# Designing a minibinder for a GIY-YIG domain protein

The target is a putative endonuclease SegE-like GIY-YIG domain-containing protein from Acetobacteraceae, possibly one domain of it.

Target sequence: MDWKHGNTLYAPGTEVAIVYKMTFNGYWYIGKKQIVSSSGKTTNWKSYYGSGKRWLKHIEGNEALVSREVLYLCANKVESTYYENYELYSRHAIFQEKSLNDNVAMTANRRNTKNFKNKPETL

Starting binder: SAERLRALRRVLRGYQRADRFYHRMYRRMRAAGTLTPHSARLFQDMFGALARAIALARRLIREQ

A model of the two together, with the target as the first chain:
Amino acid sequence: MDWKHGNTLYAPGTEVAIVYKMTFNGYWYIGKKQIVSSSGKTTNWKSYYGSGKRWLKHIEGNEALVSREVLYLCANKVESTYYENYELYSRHAIFQEKSLNDNVAMTANRRNTKNFKNKPETL
Amino acid sequence: SAERLRALRRVLRGYQRADRFYHRMYRRMRAAGTLTPHSARLFQDMFGALARAIALARRLIREQ
Repeated sequence: MDWKHGNTLYAPGTEVAIVYKMTFNGYWYIGKKQIVSSSGKTTNWKSYYGSGKRWLKHIEGNEALVSREVLYLCANKVESTYYENYELYSRHAIFQEKSLNDNVAMTANRRNTKNFKNKPETL
Repeated sequence: SAERLRALRRVLRGYQRADRFYHRMYRRMRAAGTLTPHSARLFQDMFGALARAIALARRLIREQ
């Protein structure tokens, strides 16, 4: 599906990067994507469907059905790293069964939680 | 239970490292005079998110 920002189709403006949430079949993935490379060129953002091995395996062959939502327009890479981490911590992503994020950047991984029988519901 | 506890403690340590990282960055920007009202709010929001994540990890450890 085409990228959305709020209730409208996303079209790049002045942002260098975005933080996004993708959803397919009730599972979700949060990441960041540069719209403009460090060399100033437009990236493959329009055909980009995320990263992460579990996420890409989950959506394989069904890219047309993947919802792609822009959460934040970011002026630089530092800002996109901030908002990606903020969203992953705030949602407790590595504890969520429906999250296909394996890492919260730098510090924590889903492998650290794989043997948990009791998982948090919400705050 | 021992395996789960070790895993939870690794998560907690990871969250605590991130918390220290963002506090260090905040202090650096404050000392350099590059902290704006907007960036200060972003750090406060991140401190809140990490505090809640740390509290969750600590709660899960206590419940083991």

Every structure and binding change described here is a computational prediction, not an experimental observation.

Step 1. Once I54Q is made, the binder is expected to grip the target about as tightly as the running best, which for now is the starting design. Position 54, in the binder's second helix, has no lasting contact with the target as either isoleucine or glutamine, which may explain the tolerance. Elsewhere, contacts with target Ile94, Thr107 and Pro120 fade at little apparent cost. Ile54 stays.

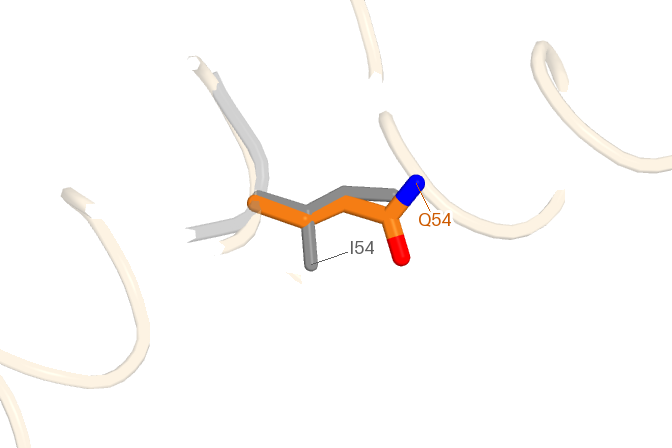
I54Q, with the old binder overlaid on the new pose and no target residue near enough to draw; in the close-ups, old side chains are gray, new ones orange and target residues blue. Dashes in these pictures mark polar contacts in a single prediction; the text goes by what most predictions agree on, which may be fewer bonds.

Step 2. L60W is predicted to impair binding. Near the end of the second helix, Leu60 rests against target Phe95 and Pro120. Tryptophan keeps Pro120 and reaches Phe116, Asn118 and Lys119, but gives up Phe95, while binder Ala18 loses target Thr107. The wider reach may not make up for leaving Phe95, and the replacement is dropped.

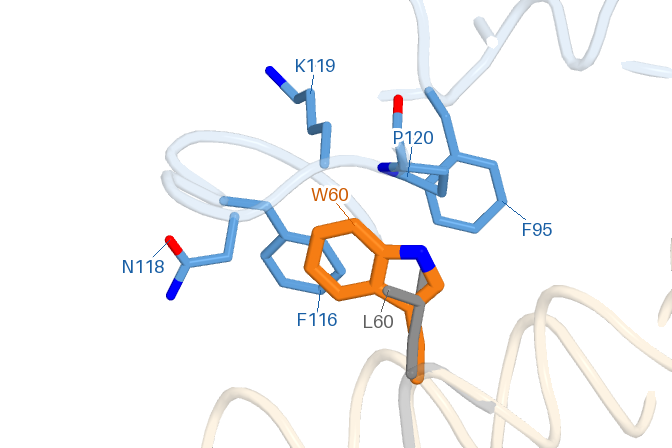
L60W with target Phe95, Phe116, Asn118, Lys119 and Pro120.

Step 3. The interaction made by the L42N variant loses a great deal of predicted strength against the running best. Leu42, early in the second helix, lies against target Tyr82 and Tyr83 and makes a backbone hydrogen bond to Tyr82. Asparagine keeps the Tyr82 contacts but swaps the packing on Tyr83 for a hydrogen bond, and the first helix loses target Thr107, Ala108 and Asn112. A polar amide seems a poor substitute for a hydrophobic side chain beside these rings, so Leu42 remains.

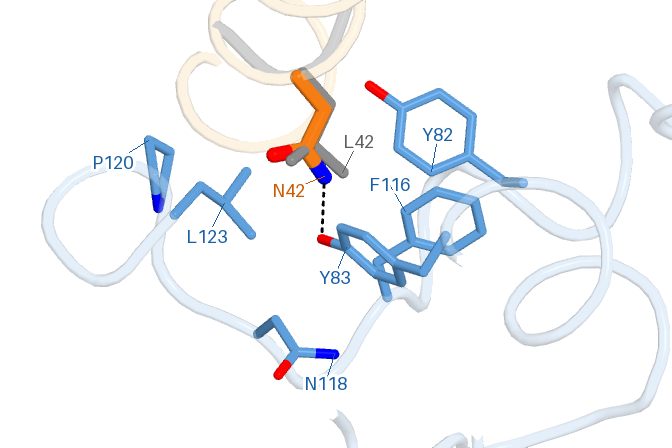
L42N, with the old binder overlaid on the new pose, shown with target residues including Tyr82 and Tyr83.

Step 4. Against the running best, L60M is predicted to leave binding essentially unchanged. Methionine, flexible and similar in size to leucine, holds on to target Phe95 and lets go of Pro120. Taken with the tryptophan result, this suggests that Phe95 is the more valuable partner. The starting design is still the running best.

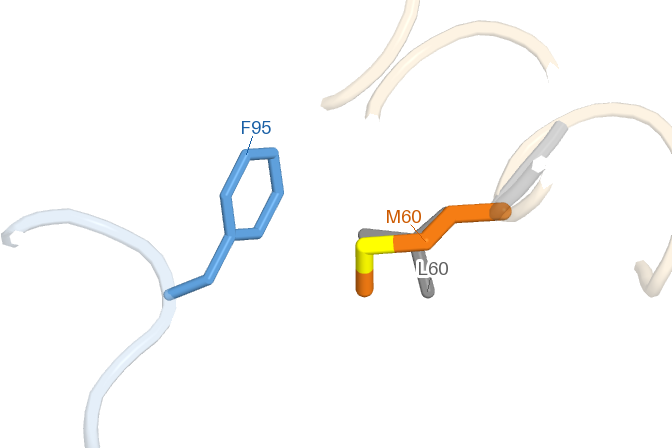
L60M beside target Phe95, with the old binder overlaid on the new pose.

Step 5. With Y15F, the predicted affinity for the target falls sharply. Tyr15, in the first helix, nestles against target Tyr89, Ile94, Phe95 and Ala108. Phenylalanine keeps these partners except Ala108, which it trades for Thr107. Binder Gly14 loses its backbone hydrogen bond to Thr107 and binder Ala18 loses its contact there, though binder Asp45 gains target Tyr86. The missing hydroxyl has no modelled hydrogen bond, so its value may lie in how it seats the helix. Tyr15 is retained.

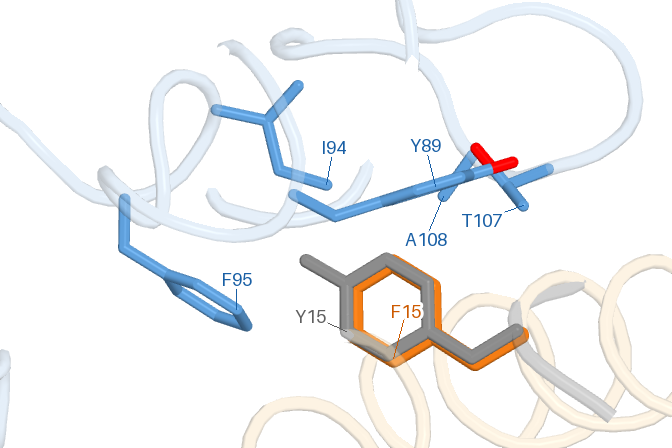
Y15F with target Tyr89, Ile94, Phe95, Thr107 and Ala108.

Step 6. Once E3Y is made, the modelled grip is about as tight as that of the running best. Glu3, at the start of the first helix, only grazes target Asn115, and tyrosine finds no stable partner. The position is probably too peripheral for a ring to help, and the replacement is not kept.

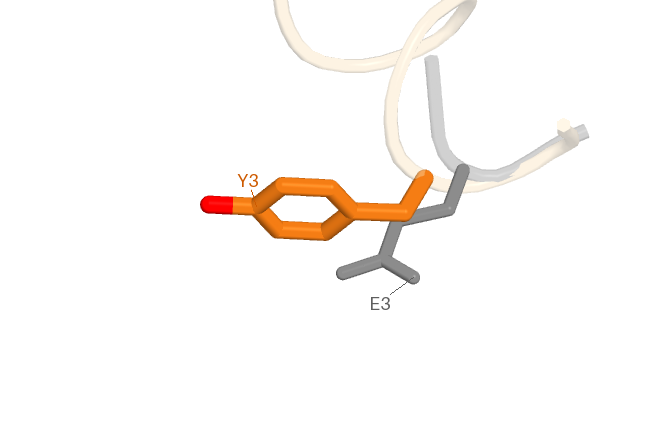
E3Y, with the old binder overlaid on the new pose and no target residue within drawing range.

Step 7. L50M weakens predicted binding. In the middle of the second helix, leucine and methionine both lean on target Tyr89, but the contacts around them rearrange. Binder Gly14 and Ala18 lose target Thr107, while binder Arg17 gains a hydrogen bond to it, Ala18 meets target Met106 and binder Asp45 meets target Tyr86. Leucine's branched shape may support a better overall fit than methionine's flexible chain. Leu50 stays.

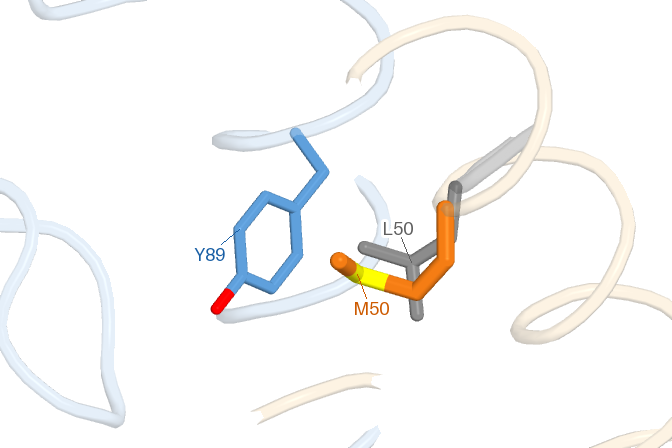
L50M against target Tyr89.

Step 8. The interaction made by the A18Q variant gains predicted strength over the running best. Ala18, in the first helix, touches target Thr107, whereas the longer glutamine reaches Tyr89 and Ala105. Binder Tyr15, Met46 and Leu50 already gather around Tyr89 in the starting design, so glutamine plausibly adds to a central contact, with a polar tip that can tolerate water. A18Q is carried forward as the new running best.

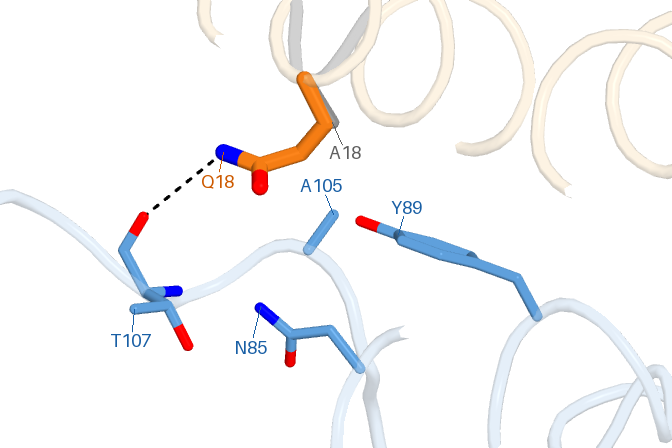
A18Q with target Asn85, Tyr89, Ala105 and Thr107, the old binder overlaid on the new pose.

Step 9. Against the running best, Q18E is predicted to make a poorer binder. Glutamate still lies along target Tyr89 and forms a hydrogen bond to it, but it trades Ala105 for Thr107 and the binder shifts on the target. The two side chains are nearly the same shape, so the likely cost is a negative charge partly shielded from water, which the hydrogen bond does not repay. Gln18 is kept.

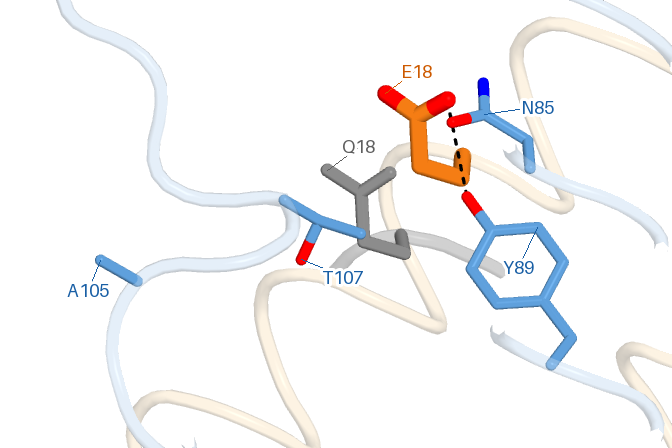
Q18E with target Asn85, Tyr89, Ala105 and Thr107.

Step 10. With L50V, the computed affinity falls. Valine touches target Tyr89 just as leucine does, but it is shorter and less comfortable in a helix. Since methionine also does worse, being hydrophobic appears insufficient here, and leucine's particular shape probably matters. The running best keeps Leu50.

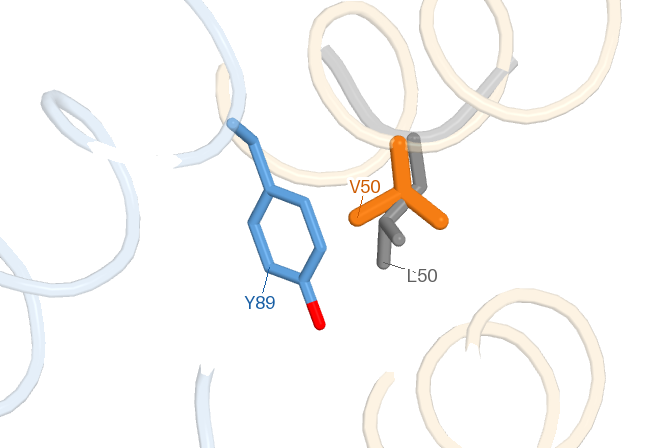
L50V beside target Tyr89, with the old binder overlaid on the new pose.

Step 11. Once Y22M is made, the binder is predicted to grip the target far more loosely than the running best does. Tyr22, in the first helix, forms a hydrogen bond with target Asn85. Methionine has no hydroxyl to offer and makes no consistent contact at all. That bond, along with the rigid ring that positions it, looks like an important anchor, and Tyr22 stays.

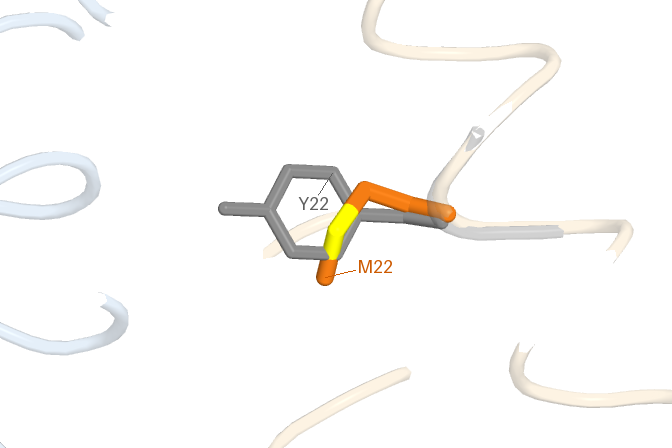
Y22M, with the old binder overlaid on the new pose and no target residue close enough to show.

Step 12. G14I is expected to hurt binding. In the running best, Gly14 of the first helix has no persistent contact with the target, and isoleucine adds none. The contacts leave this loss unexplained, and the replacement is set aside.

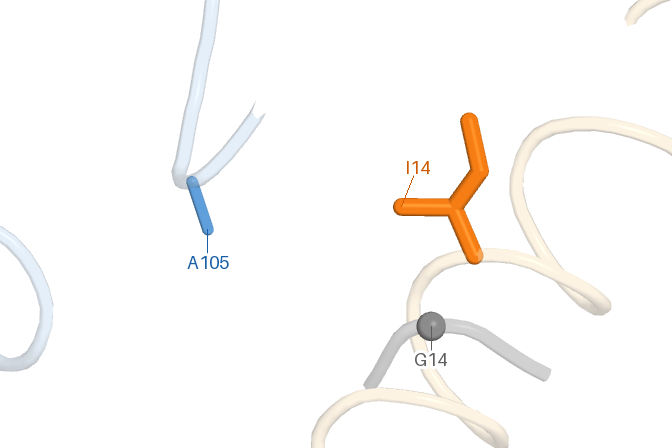
G14I with target Ala105.

Step 13. The interaction made by the A49V variant loses modelled strength against the running best. Ala49, in the second helix, sits against target Tyr86, and valine extends that contact to Tyr89 and Ser90. Touching more of the target does not guarantee a better fit: the extra bulk may crowd a snug spot, and valine favors helices less than alanine does. Ala49 remains.

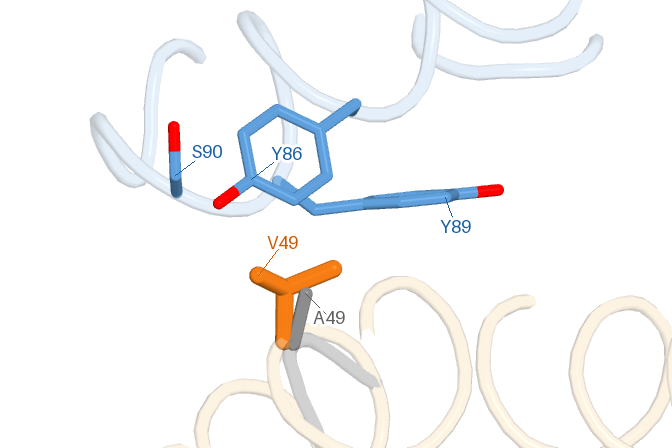
A49V with target Tyr86, Tyr89 and Ser90, the old binder overlaid on the new pose.

Step 14. Against the running best, D45R is predicted to leave the binder weaker. Asp45, in the second helix, just brushes target Tyr82 and Tyr86, while arginine settles against Tyr86. Arginine often pairs well with aromatic rings, so the new contact does not account for the decline, though a longer side chain may fit this edge less well. Asp45 is retained.

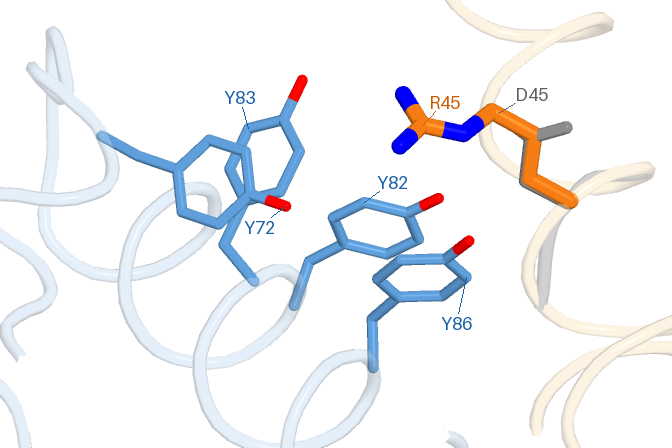
D45R with target Tyr72, Tyr82, Tyr83 and Tyr86, the old binder overlaid on the new pose.

Step 15. With A53L, the predicted affinity drops steeply. Ala53, in the second helix, makes only glancing contact with target Tyr89 and His92. The leucine variant cannot be placed reliably on the target, so its contacts are unknown. One reasonable inference is that alanine's small size lets the helix approach closely and leucine gets in the way. Ala53 stays.

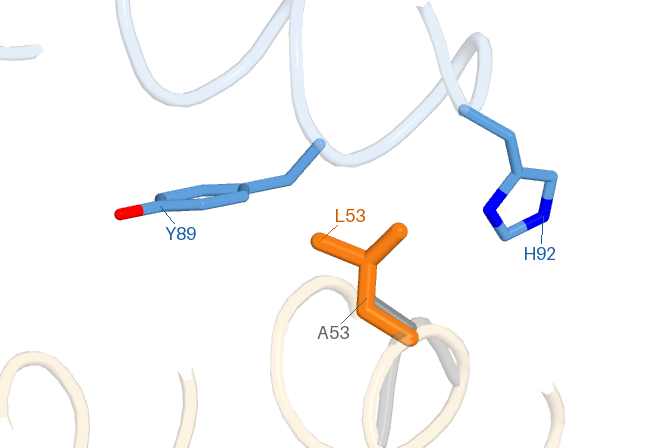
A53L, with the variant overlaid on the earlier design's pose beside target Tyr89 and His92.

Step 16. Once L60K is made, the binder is predicted to grip the target more tightly than the running best does. Lysine keeps leucine's contact with target Phe95, and the binder moves into a different pose. Binder Ala57 now meets Phe95, while binder Tyr15 leaves it and binder Gln18 leaves target Ala105. Lysine can lay its carbon chain along a ring while its charged tip stays in water, which may suit this end of the helix, although the gain could also come from the new pose. L60K joins A18Q in the running best.

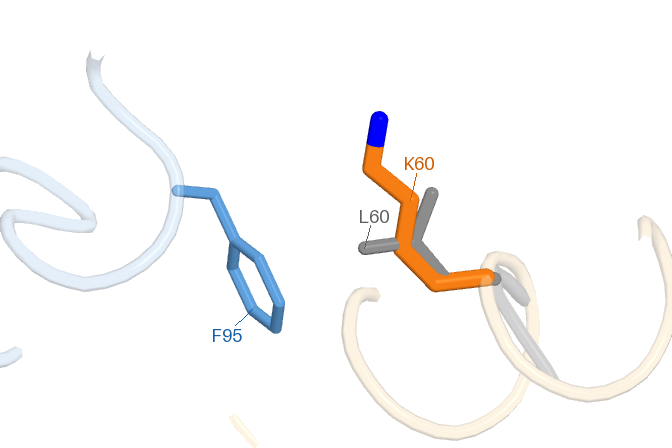
L60K beside target Phe95, with the old binder overlaid on the new pose.

Step 17. F43I is predicted to impair binding severely. Neither phenylalanine nor isoleucine at this second-helix position keeps a regular contact with the target. Yet the binder shifts, and its Gln18 loses the hydrogen bond to target Tyr89 that it makes in the current running best. Phe43 may brace the binder's own helices so that other side chains line up, and it is left in place.

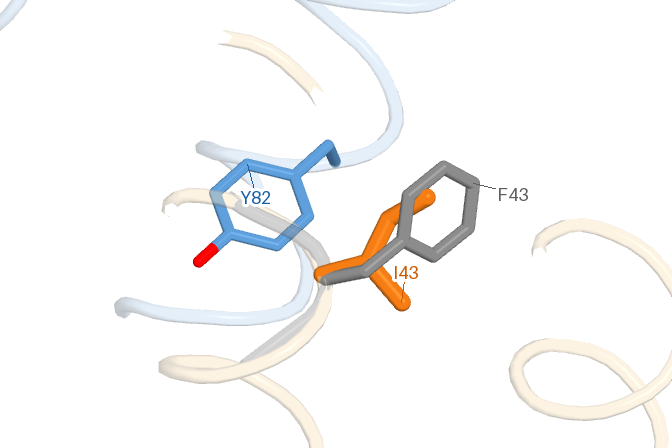
F43I near target Tyr82, with the old binder overlaid on the new pose.

Step 18. The interaction made by the D45E variant loses predicted strength against the running best. Glutamate keeps aspartate's charge and, like it, only skims target Tyr82 and Tyr86, so the contacts offer no explanation. Both glutamate and arginine are longer than aspartate and both do worse, which hints that length matters here. Asp45 stays.

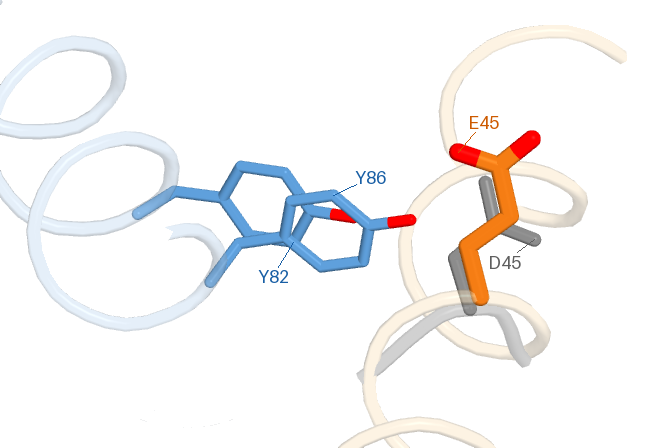
D45E with target Tyr82 and Tyr86.

Step 19. Against the running best, Q18L is predicted to make a much poorer binder. Gln18 both lies against target Tyr89 and forms a hydrogen bond to it. Leucine cannot make that bond, and the variant has no trustworthy pose. Alongside the alanine and glutamate results, this suggests that the site suits a side chain that is long, polar and uncharged. Gln18 is kept.

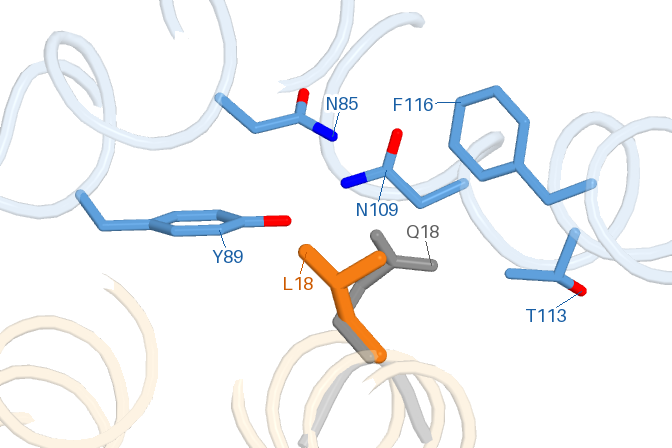
Q18L, with the variant overlaid on the earlier design's pose among target Asn85, Tyr89, Asn109, Thr113 and Phe116.

The best design overall is A18Q/L60K. It is predicted to bind better than the starting design, and its interface is modelled with confidence.

Final binder: SAERLRALRRVLRGYQRQDRFYHRMYRRMRAAGTLTPHSARLFQDMFGALARAIALARRKIREQ

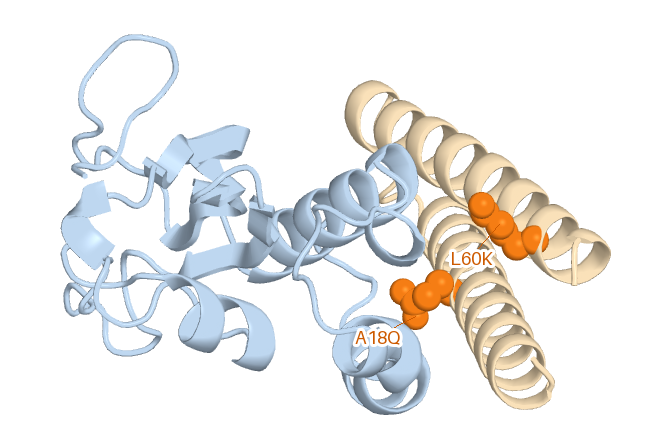
The final complex, with the target in pale blue, the binder in pale orange and the side chains changed by A18Q/L60K as orange spheres.

What does this target want from a binder? The predictions favor close hydrophobic packing along its aromatic helical surface, particularly Tyr82, Tyr86, Tyr89 and Phe95. On the binder's second helix, Leu42 covers target Tyr82, Ala49 fits against Tyr86 and Leu50 meets Tyr89. Binder Met46 spans all of these rings and target Asn85, though it is never varied. Around target Phe95 sit binder Leu8, Leu56, Ala57 and Lys60, with lysine the favored choice at position 60. Binder Val11 and Phe21, also untested, meet target Ile94 and Phe116 respectively.

On the first helix, the predictions favor side chains that combine reach with a neutral polar group: Tyr15 against target Tyr89 and Met106, Gln18 hydrogen-bonded to Tyr89, and Tyr22 hydrogen-bonded to Asn85. They also favor keeping binder Gly14, Phe43, Asp45 and Ala53, even though these have little or no direct contact with the target. Binder positions 3 and 54 each tolerate the one replacement tried.

The predictions argue against extra bulk at binder positions 14, 49 and 53, tryptophan at 60, asparagine at 42, glutamate or leucine at 18, and longer charged side chains at 45. They also disfavor swaps that look conservative, such as phenylalanine for Tyr15 or methionine or valine for Leu50. On this surface, an added contact or hydrogen bond often comes with weaker predicted binding, so the fit of the whole binder is the better guide.